Mutational analysis of a minibinder against emfourin

The binder covered a surface of emfourin, a protealysin inhibitor from Geodermatophilus, made up of a glycine-rich loop, a neighbouring loop, and parts of the adjoining strands and helices. All structures and effects described here were computed, from assessments of predicted interfaces, and none was measured.

Target sequence: MTQRIQVEVTRTGGFGGLMTSRSADTDALPPEDARRLAELVDGLDLEALRIPPGRTRPVPDAFQYDISISRAGEHVRLRLHDPDVPAELRPLIQFVLQRT

Starting binder sequence: SREEIVEELAEIFENYAKKGKFDYYFPRAFAKFILKNLDFEELKKLFKLLKERVDKYYFNYLSDYVLDYYVVRGKEEEFLKIIQ

In silico complex, binder last:
């Protein structure tokens, strides 16, 4: 691992608006999990992700995500409704939010 | 029978999850359906089957909708019994 990666995901919405917040940090994870987190983040085009999605549609009770990704002085913040989440971002969200 | 319905629902969600193509709509619709149509004991049975058969991401995504439902109604302890 050449760079520390930190990801924080906060999910809101759903039927009751419950907030769930989890984080993953390559410095705190077992080596296998740290490699997976790095793979998931390195596979993203972070500059492309800074541009908000061009569509919004009302979807009752859909989840909303607040995502923070930090890598080597780079820091990206995203706010996405579930229908607008890019497919390449879903494995990262899944990895960070998974319950053990 | 009601037991057969629970098993069929578990198979339906398991088959969705096995396809590996996530669709935000299906787990949400499935959660609404089971919360409307199953009683507490049936939900416990369903989630026991799903926990054993379904990938953890899909299981957790579905259960998070059920969690929302129970928590906002002040029934967190009932939710914990469902996912044991």

The target's glycine-rich loop ran from Gly13 to Leu18, with Arg11, Phe63 and Arg99 nearby, and the site extended to Asp82, Pro83, Arg90 and Gln94. The 84-residue binder met it mainly with its second and fourth helices. Each round mutated the baseline, meaning the best design so far.

(1) Tyr65→Lys altered a fourth-helix residue that packed against the target's Gly14, Phe15 and Phe63 and hydrogen-bonded to the backbone of its Asp61. With this mutation, the target was predicted to find the binder a far looser partner. No reliable pose emerged, probably because a flexible, charged chain could not replace a ring between two phenylalanines.

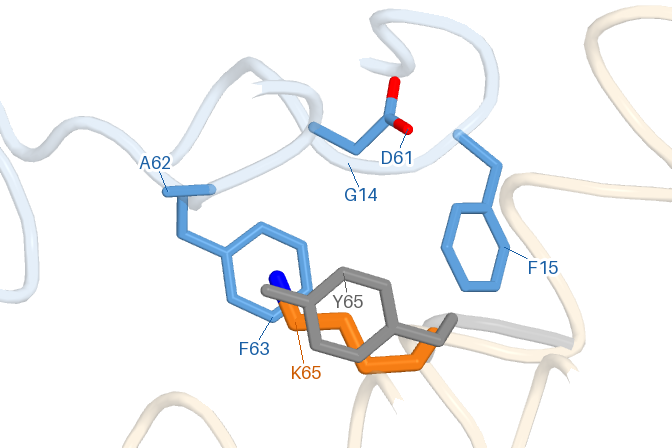
Tyr65→Lys laid onto the baseline pose, with the old side chain in gray, the new one in orange, and target residues including Phe15 and Phe63 in blue. Only one of the repeated predictions is pictured each time, with dashes for its possible hydrogen bonds; the text follows the consensus of the predictions, so the two can differ.

(2) Tyr61→Arg, one turn earlier, replaced a side chain that lay against the target's Phe63 and hydrogen-bonded to its Asp82. Modelled association seemed to deteriorate. The variant could not be placed with confidence, which suggested that a charge complementary to Asp82 did not make up for the phenol ring.

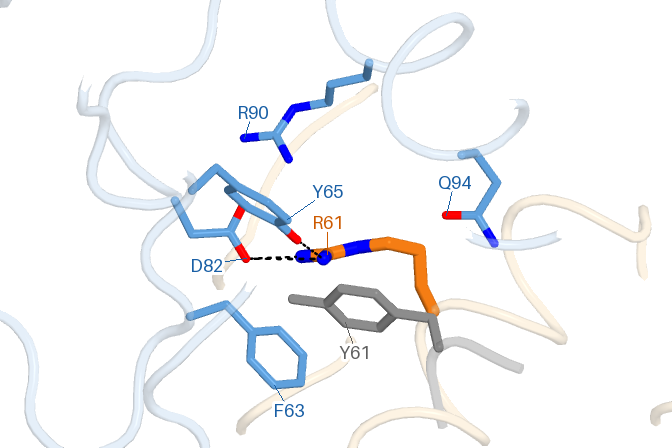
Tyr61→Arg near the target's Phe63, Asp82 and Arg90.

(3) Leu67→Arg changed a fourth-helix residue with no persistent target contact. The predicted comparison with the baseline was roughly a tie, and leucine was kept. Arginine only grazed the target's Leu18 and Thr20, while the binder's Ser63 and Asp64 lost their bonds to the target's Arg99, possibly because the added positive charge displaced it.

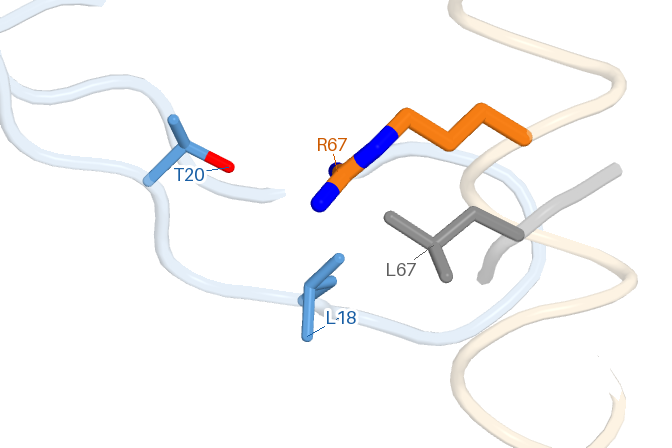
Leu67→Arg beside the target's Leu18 and Thr20.

(4) Asp68→Phe removed a fourth-helix carboxylate that sat against the target's Gly14, Phe15 and Gly16 and hydrogen-bonded to the backbone of Phe15 and Leu18. Computed recognition of the target was poorer than in the baseline. The pose became uncertain, presumably because a bulky ring could not accept hydrogen bonds from the loop's amides.

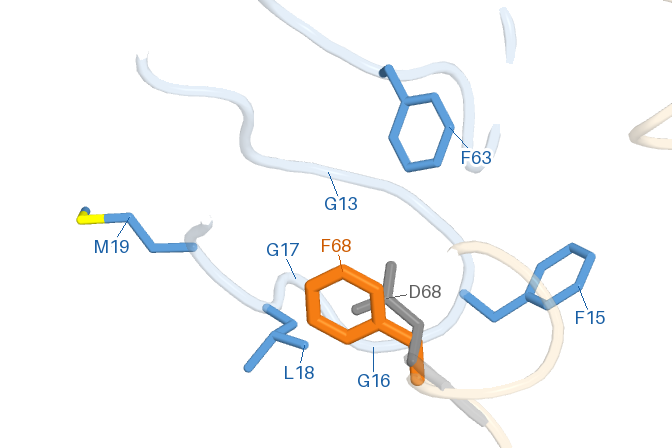
Asp68→Phe laid onto the baseline pose, by the target's Gly13 and Phe15 to Met19.

(5) Tyr61→Glu put an acid in place of the ring that contacted the target's Phe63 and Asp82. The predicted outcome for binding was a steep decline. No dependable pose was found, and repulsion from Asp82 may have compounded the loss of aromatic packing.

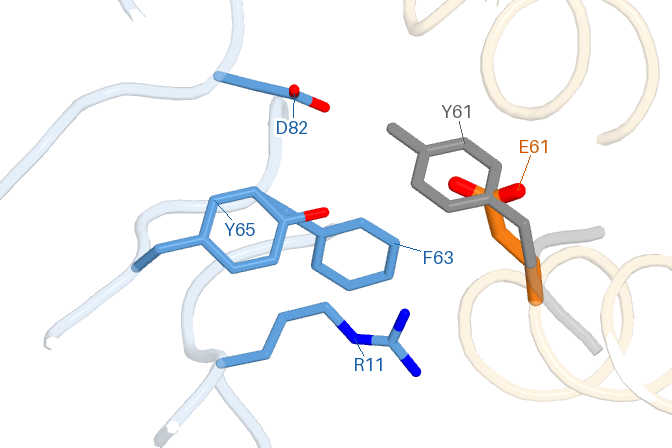
Tyr61→Glu with the target's Arg11, Phe63 and Asp82.

(6) Phe59→Lys affected a fourth-helix residue that made no lasting contact with emfourin. The target was expected to find this binder an essentially unchanged partner, and the mutation was not retained. Lysine made no lasting contact either, consistent with a position outside the interface.

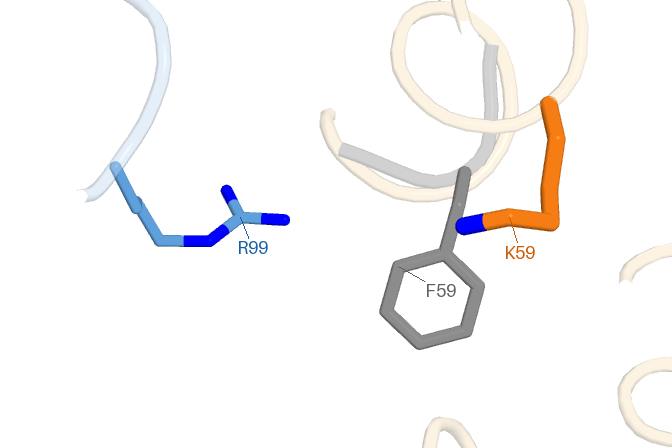
Phe59→Lys with the target's Arg99.

(7) Tyr61→Ile offered a purely hydrophobic side chain where tyrosine met the target's Phe63 and Asp82. Association appeared to deteriorate sharply in the prediction. With no convincing pose for isoleucine, arginine or glutamate, the position seemed to need tyrosine's combination of a flat ring and a hydroxyl reaching Asp82.

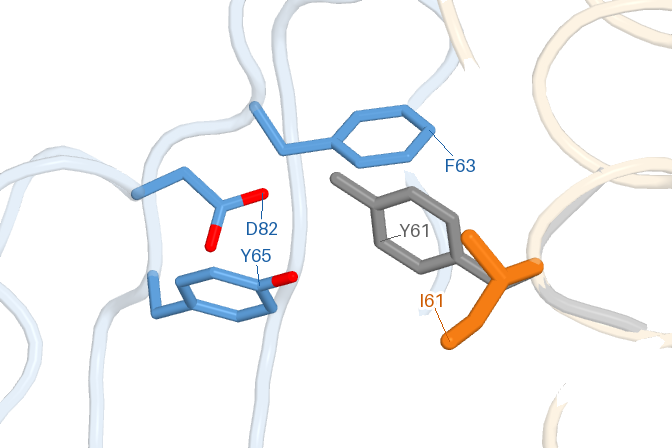
Tyr61→Ile laid onto the baseline pose, near the target's Phe63 and Asp82.

(8) Val71→Met lengthened a fourth-helix side chain resting on the target's Leu18. Against the baseline, computed binding was about even, so valine stayed. Methionine rested on the same leucine, and its extra length apparently found nothing more to engage.

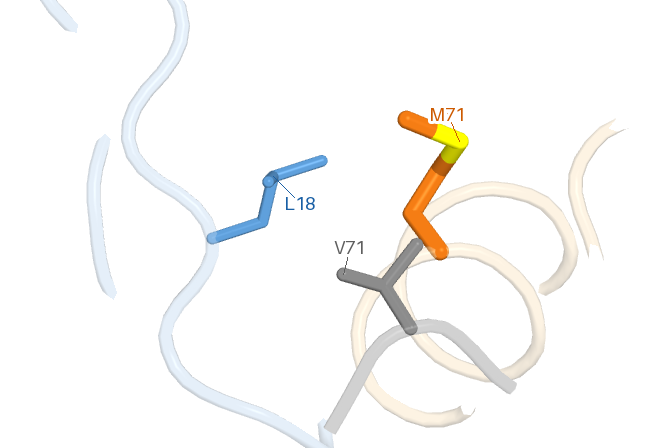
Val71→Met against the target's Leu18.

(9) Leu67→Glu introduced an acid where leucine had no regular partner on the target. Predicted recognition was greatly improved, and the variant became the baseline. Glutamate formed salt bridges with the target's Arg11 and Arg99. The binder also gained hydrogen bonds from Asp68 to the target's Gly17 backbone and from the Tyr57 backbone to Gln94, and its Ile83 packed against Arg99, although its Ser63 lost the bond to that arginine. Since arginine at position 67 had brought no benefit, charge complementarity was the likely cause.

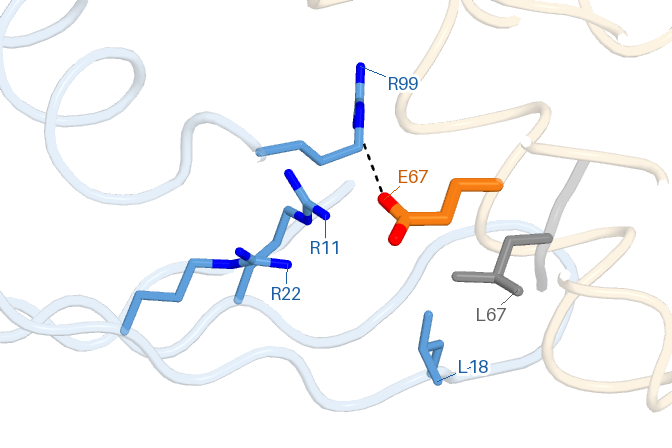
Leu67→Glu among the target's Arg11, Leu18, Arg22 and Arg99.

(10) Tyr65→Ile replaced the ring lying against the target's Gly14, Phe15 and Phe63, whose hydroxyl now bonded to the Phe63 backbone. The computed result was a large decline in binding. As with lysine, no trustworthy pose remained, implying that hydrophobicity alone could not substitute for the ring and its hydroxyl.

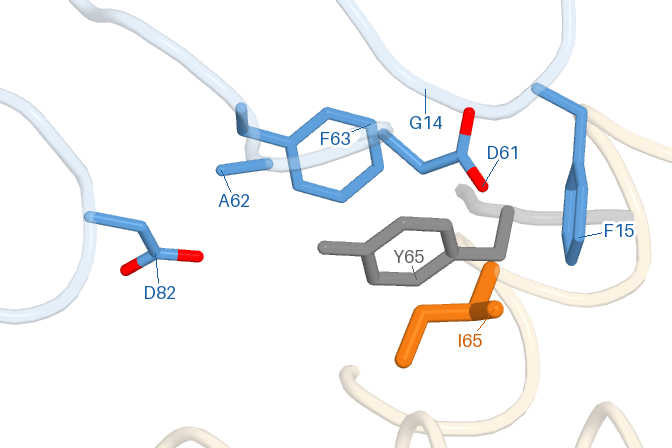
Tyr65→Ile with the target's Gly14, Phe15 and Asp61 to Phe63.

(11) Ser63→Asp added a charge at a fourth-helix position that only brushed the target's Arg99. The target was predicted to find this variant a much looser partner. Aspartate made no stable target contact, so the contacts did not explain the size of the loss. Crowding of negative charge beside the binder's Asp64 and Glu67 was one possibility.

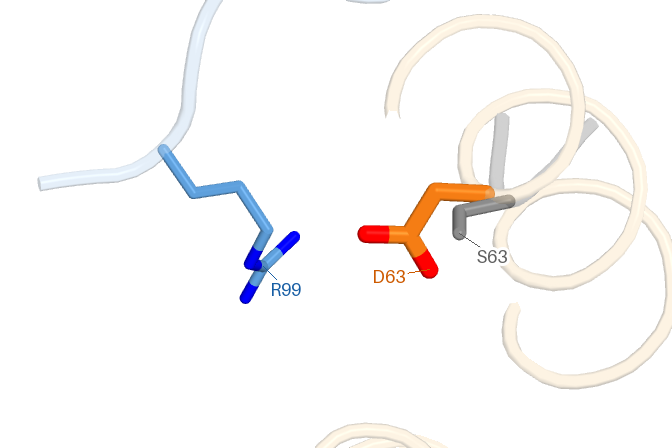
Ser63→Asp with the target's Arg99.

(12) Asp68→Glu lengthened the acid that now hydrogen-bonded to the target's backbone at every residue from Phe15 to Leu18. Modelled association deteriorated markedly. Glutamate kept those bonds, but the binder's Glu67 lost its salt bridge to the target's Arg11, and the binder's Phe79 and Ile83 came away from Arg99. The extra methylene may have shifted the binder relative to the arginines.

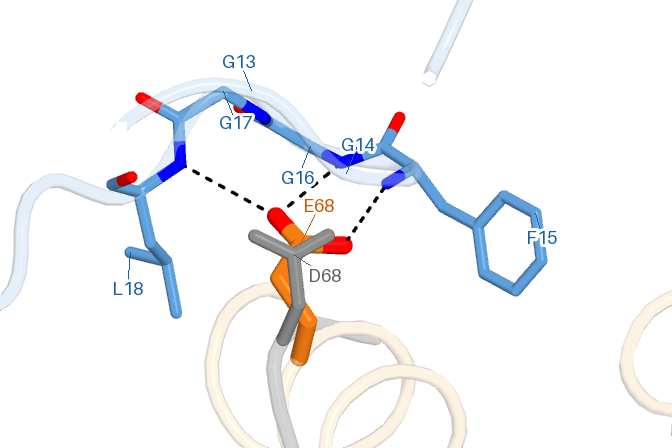
Asp68→Glu against the target's loop from Gly13 to Leu18.

(13) Tyr24→Phe took the hydroxyl from a second-helix ring packed against the target's Val59, Asp82 and Pro83. The predicted advantage went to the variant, which became the baseline. Phenylalanine kept these contacts and added the target's Ala62, while the binder's Arg28 and Tyr61 stopped packing on the target's Asp61 and Phe63, respectively. The hydroxyl had made no persistent hydrogen bond to the target, so a nonpolar ring probably suited this largely hydrophobic patch better.

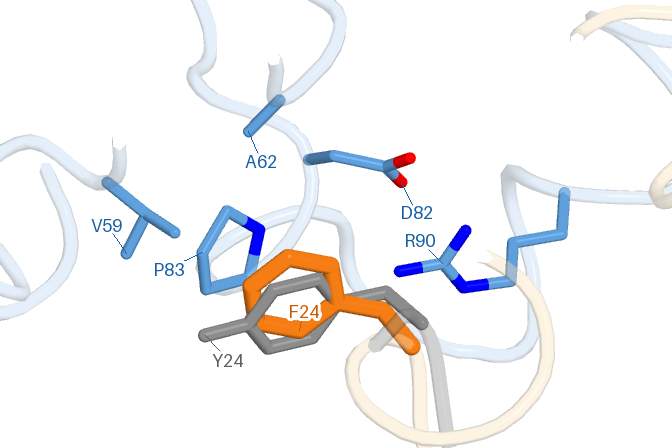
Tyr24→Phe among the target's Val59, Ala62, Asp82 and Pro83.

(14) Asp68→Ser placed a small, neutral side chain where aspartate bonded to the target's backbone from Phe15 to Leu18. Recognition was computed to be poorer than in the baseline. Serine retained only packing on Gly14 and the bond to Phe15, and added packing by the binder's Tyr61 and Tyr69 on the target's Phe63 and Phe15 apparently did not compensate. Together with phenylalanine and glutamate, this pointed to a need for both the carboxylate and aspartate's short reach.

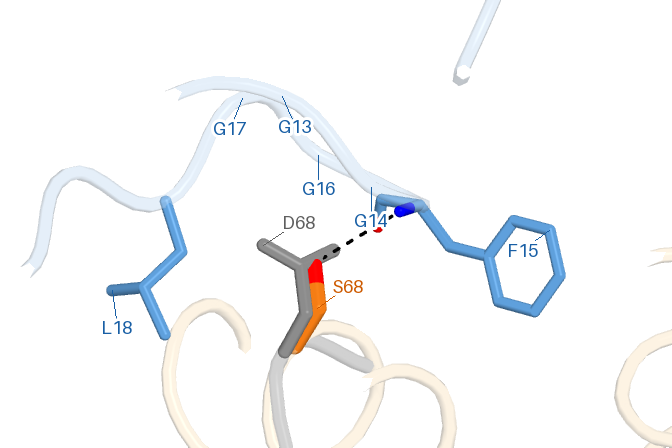
Asp68→Ser by the target's Gly13 to Leu18.

(15) Glu7→Lys reversed a charge on the first helix, where glutamate did not engage the target. The predicted outcome was no appreciable change, and the baseline stood. Lysine likewise lay away from the interface, presumably too far for its charge to matter.

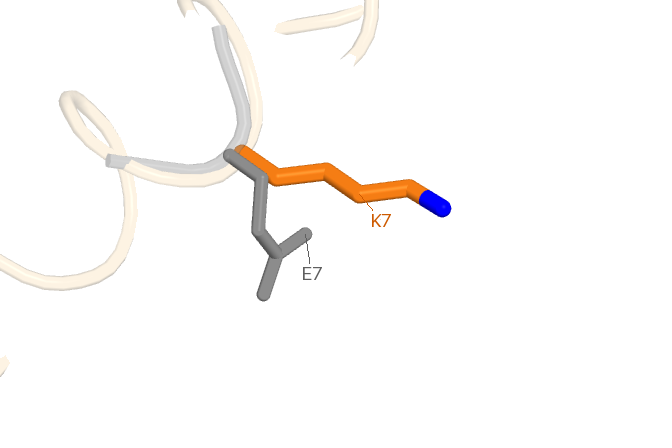
Glu7→Lys, with no target residue close enough to be drawn.

(16) Val72→Gly removed a fourth-helix side chain that pressed on the target's Gly16 and Leu18. The target was expected to find this binder a tighter partner, and the mutation was carried forward. Glycine scarcely touched either residue. The binder's Asp68 gained contact with the target's Phe63, while its Arg28 and Tyr65 lost packing on the target's Phe15 and Gly14, respectively. The extra room may have let the loop settle around Asp68, though the contacts did not establish this.

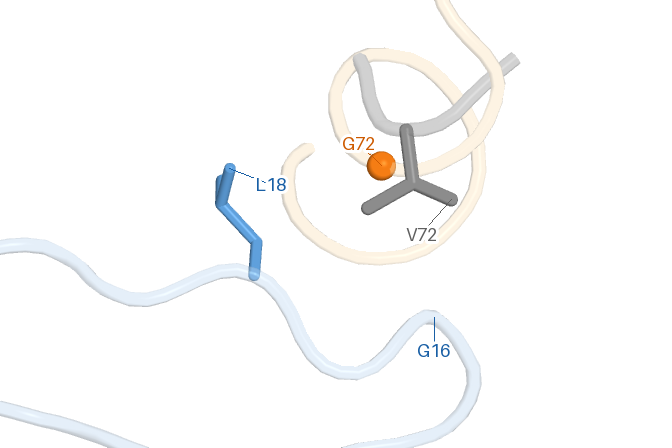
Val72→Gly beside the target's Gly16 and Leu18.

(17) Asp64→Ser neutralised a fourth-helix residue that packed on the target's Arg11 and Phe63 and formed salt bridges with Arg11 and Arg99. Predicted association deteriorated severely. No credible pose was obtained, suggesting that the binder's Glu67 could not hold the arginine pair alone.

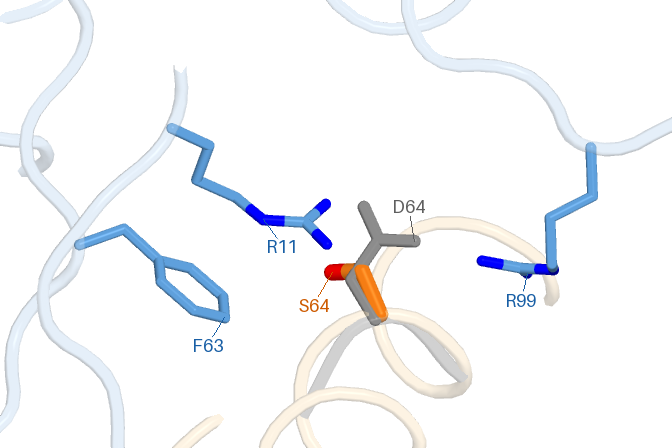
Asp64→Ser laid onto the baseline pose, near the target's Arg11, Phe63 and Arg99.

The best design overall was Tyr24→Phe/Leu67→Glu/Val72→Gly. Its interface was modelled with confidence, and its predicted binding was far better than that of the starting design.

Final binder sequence: SREEIVEELAEIFENYAKKGKFDFYFPRAFAKFILKNLDFEELKKLFKLLKERVDKYYFNYLSDYVEDYYVGRGKEEEFLKIIQ

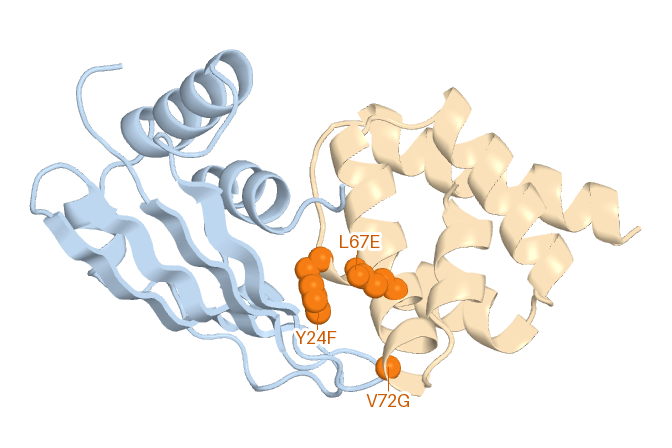
The final complex, with the target in pale blue, the binder in pale orange, and side chains differing from the start as orange spheres.

The predictions favored a binder whose fourth helix carried the interface: acids at positions 64 and 67 for the target's Arg11 and Arg99, aspartate at 68 for the backbone of the glycine-rich loop, tyrosine at 61 for Asp82, and tyrosine at 65 against Phe15 and Phe63. They also favored phenylalanine over tyrosine at binder position 24, facing the target's Val59, Ala62 and Pro83, and glycine over valine at 72, beside the loop. Binder positions 7, 59 and 71 tolerated the single substitution tried at each. The changes to avoid, on these predictions, were replacing tyrosine 61 or 65 with charged or aliphatic residues, altering the length or charge of Asp68, neutralising Asp64, and adding an acid at 63.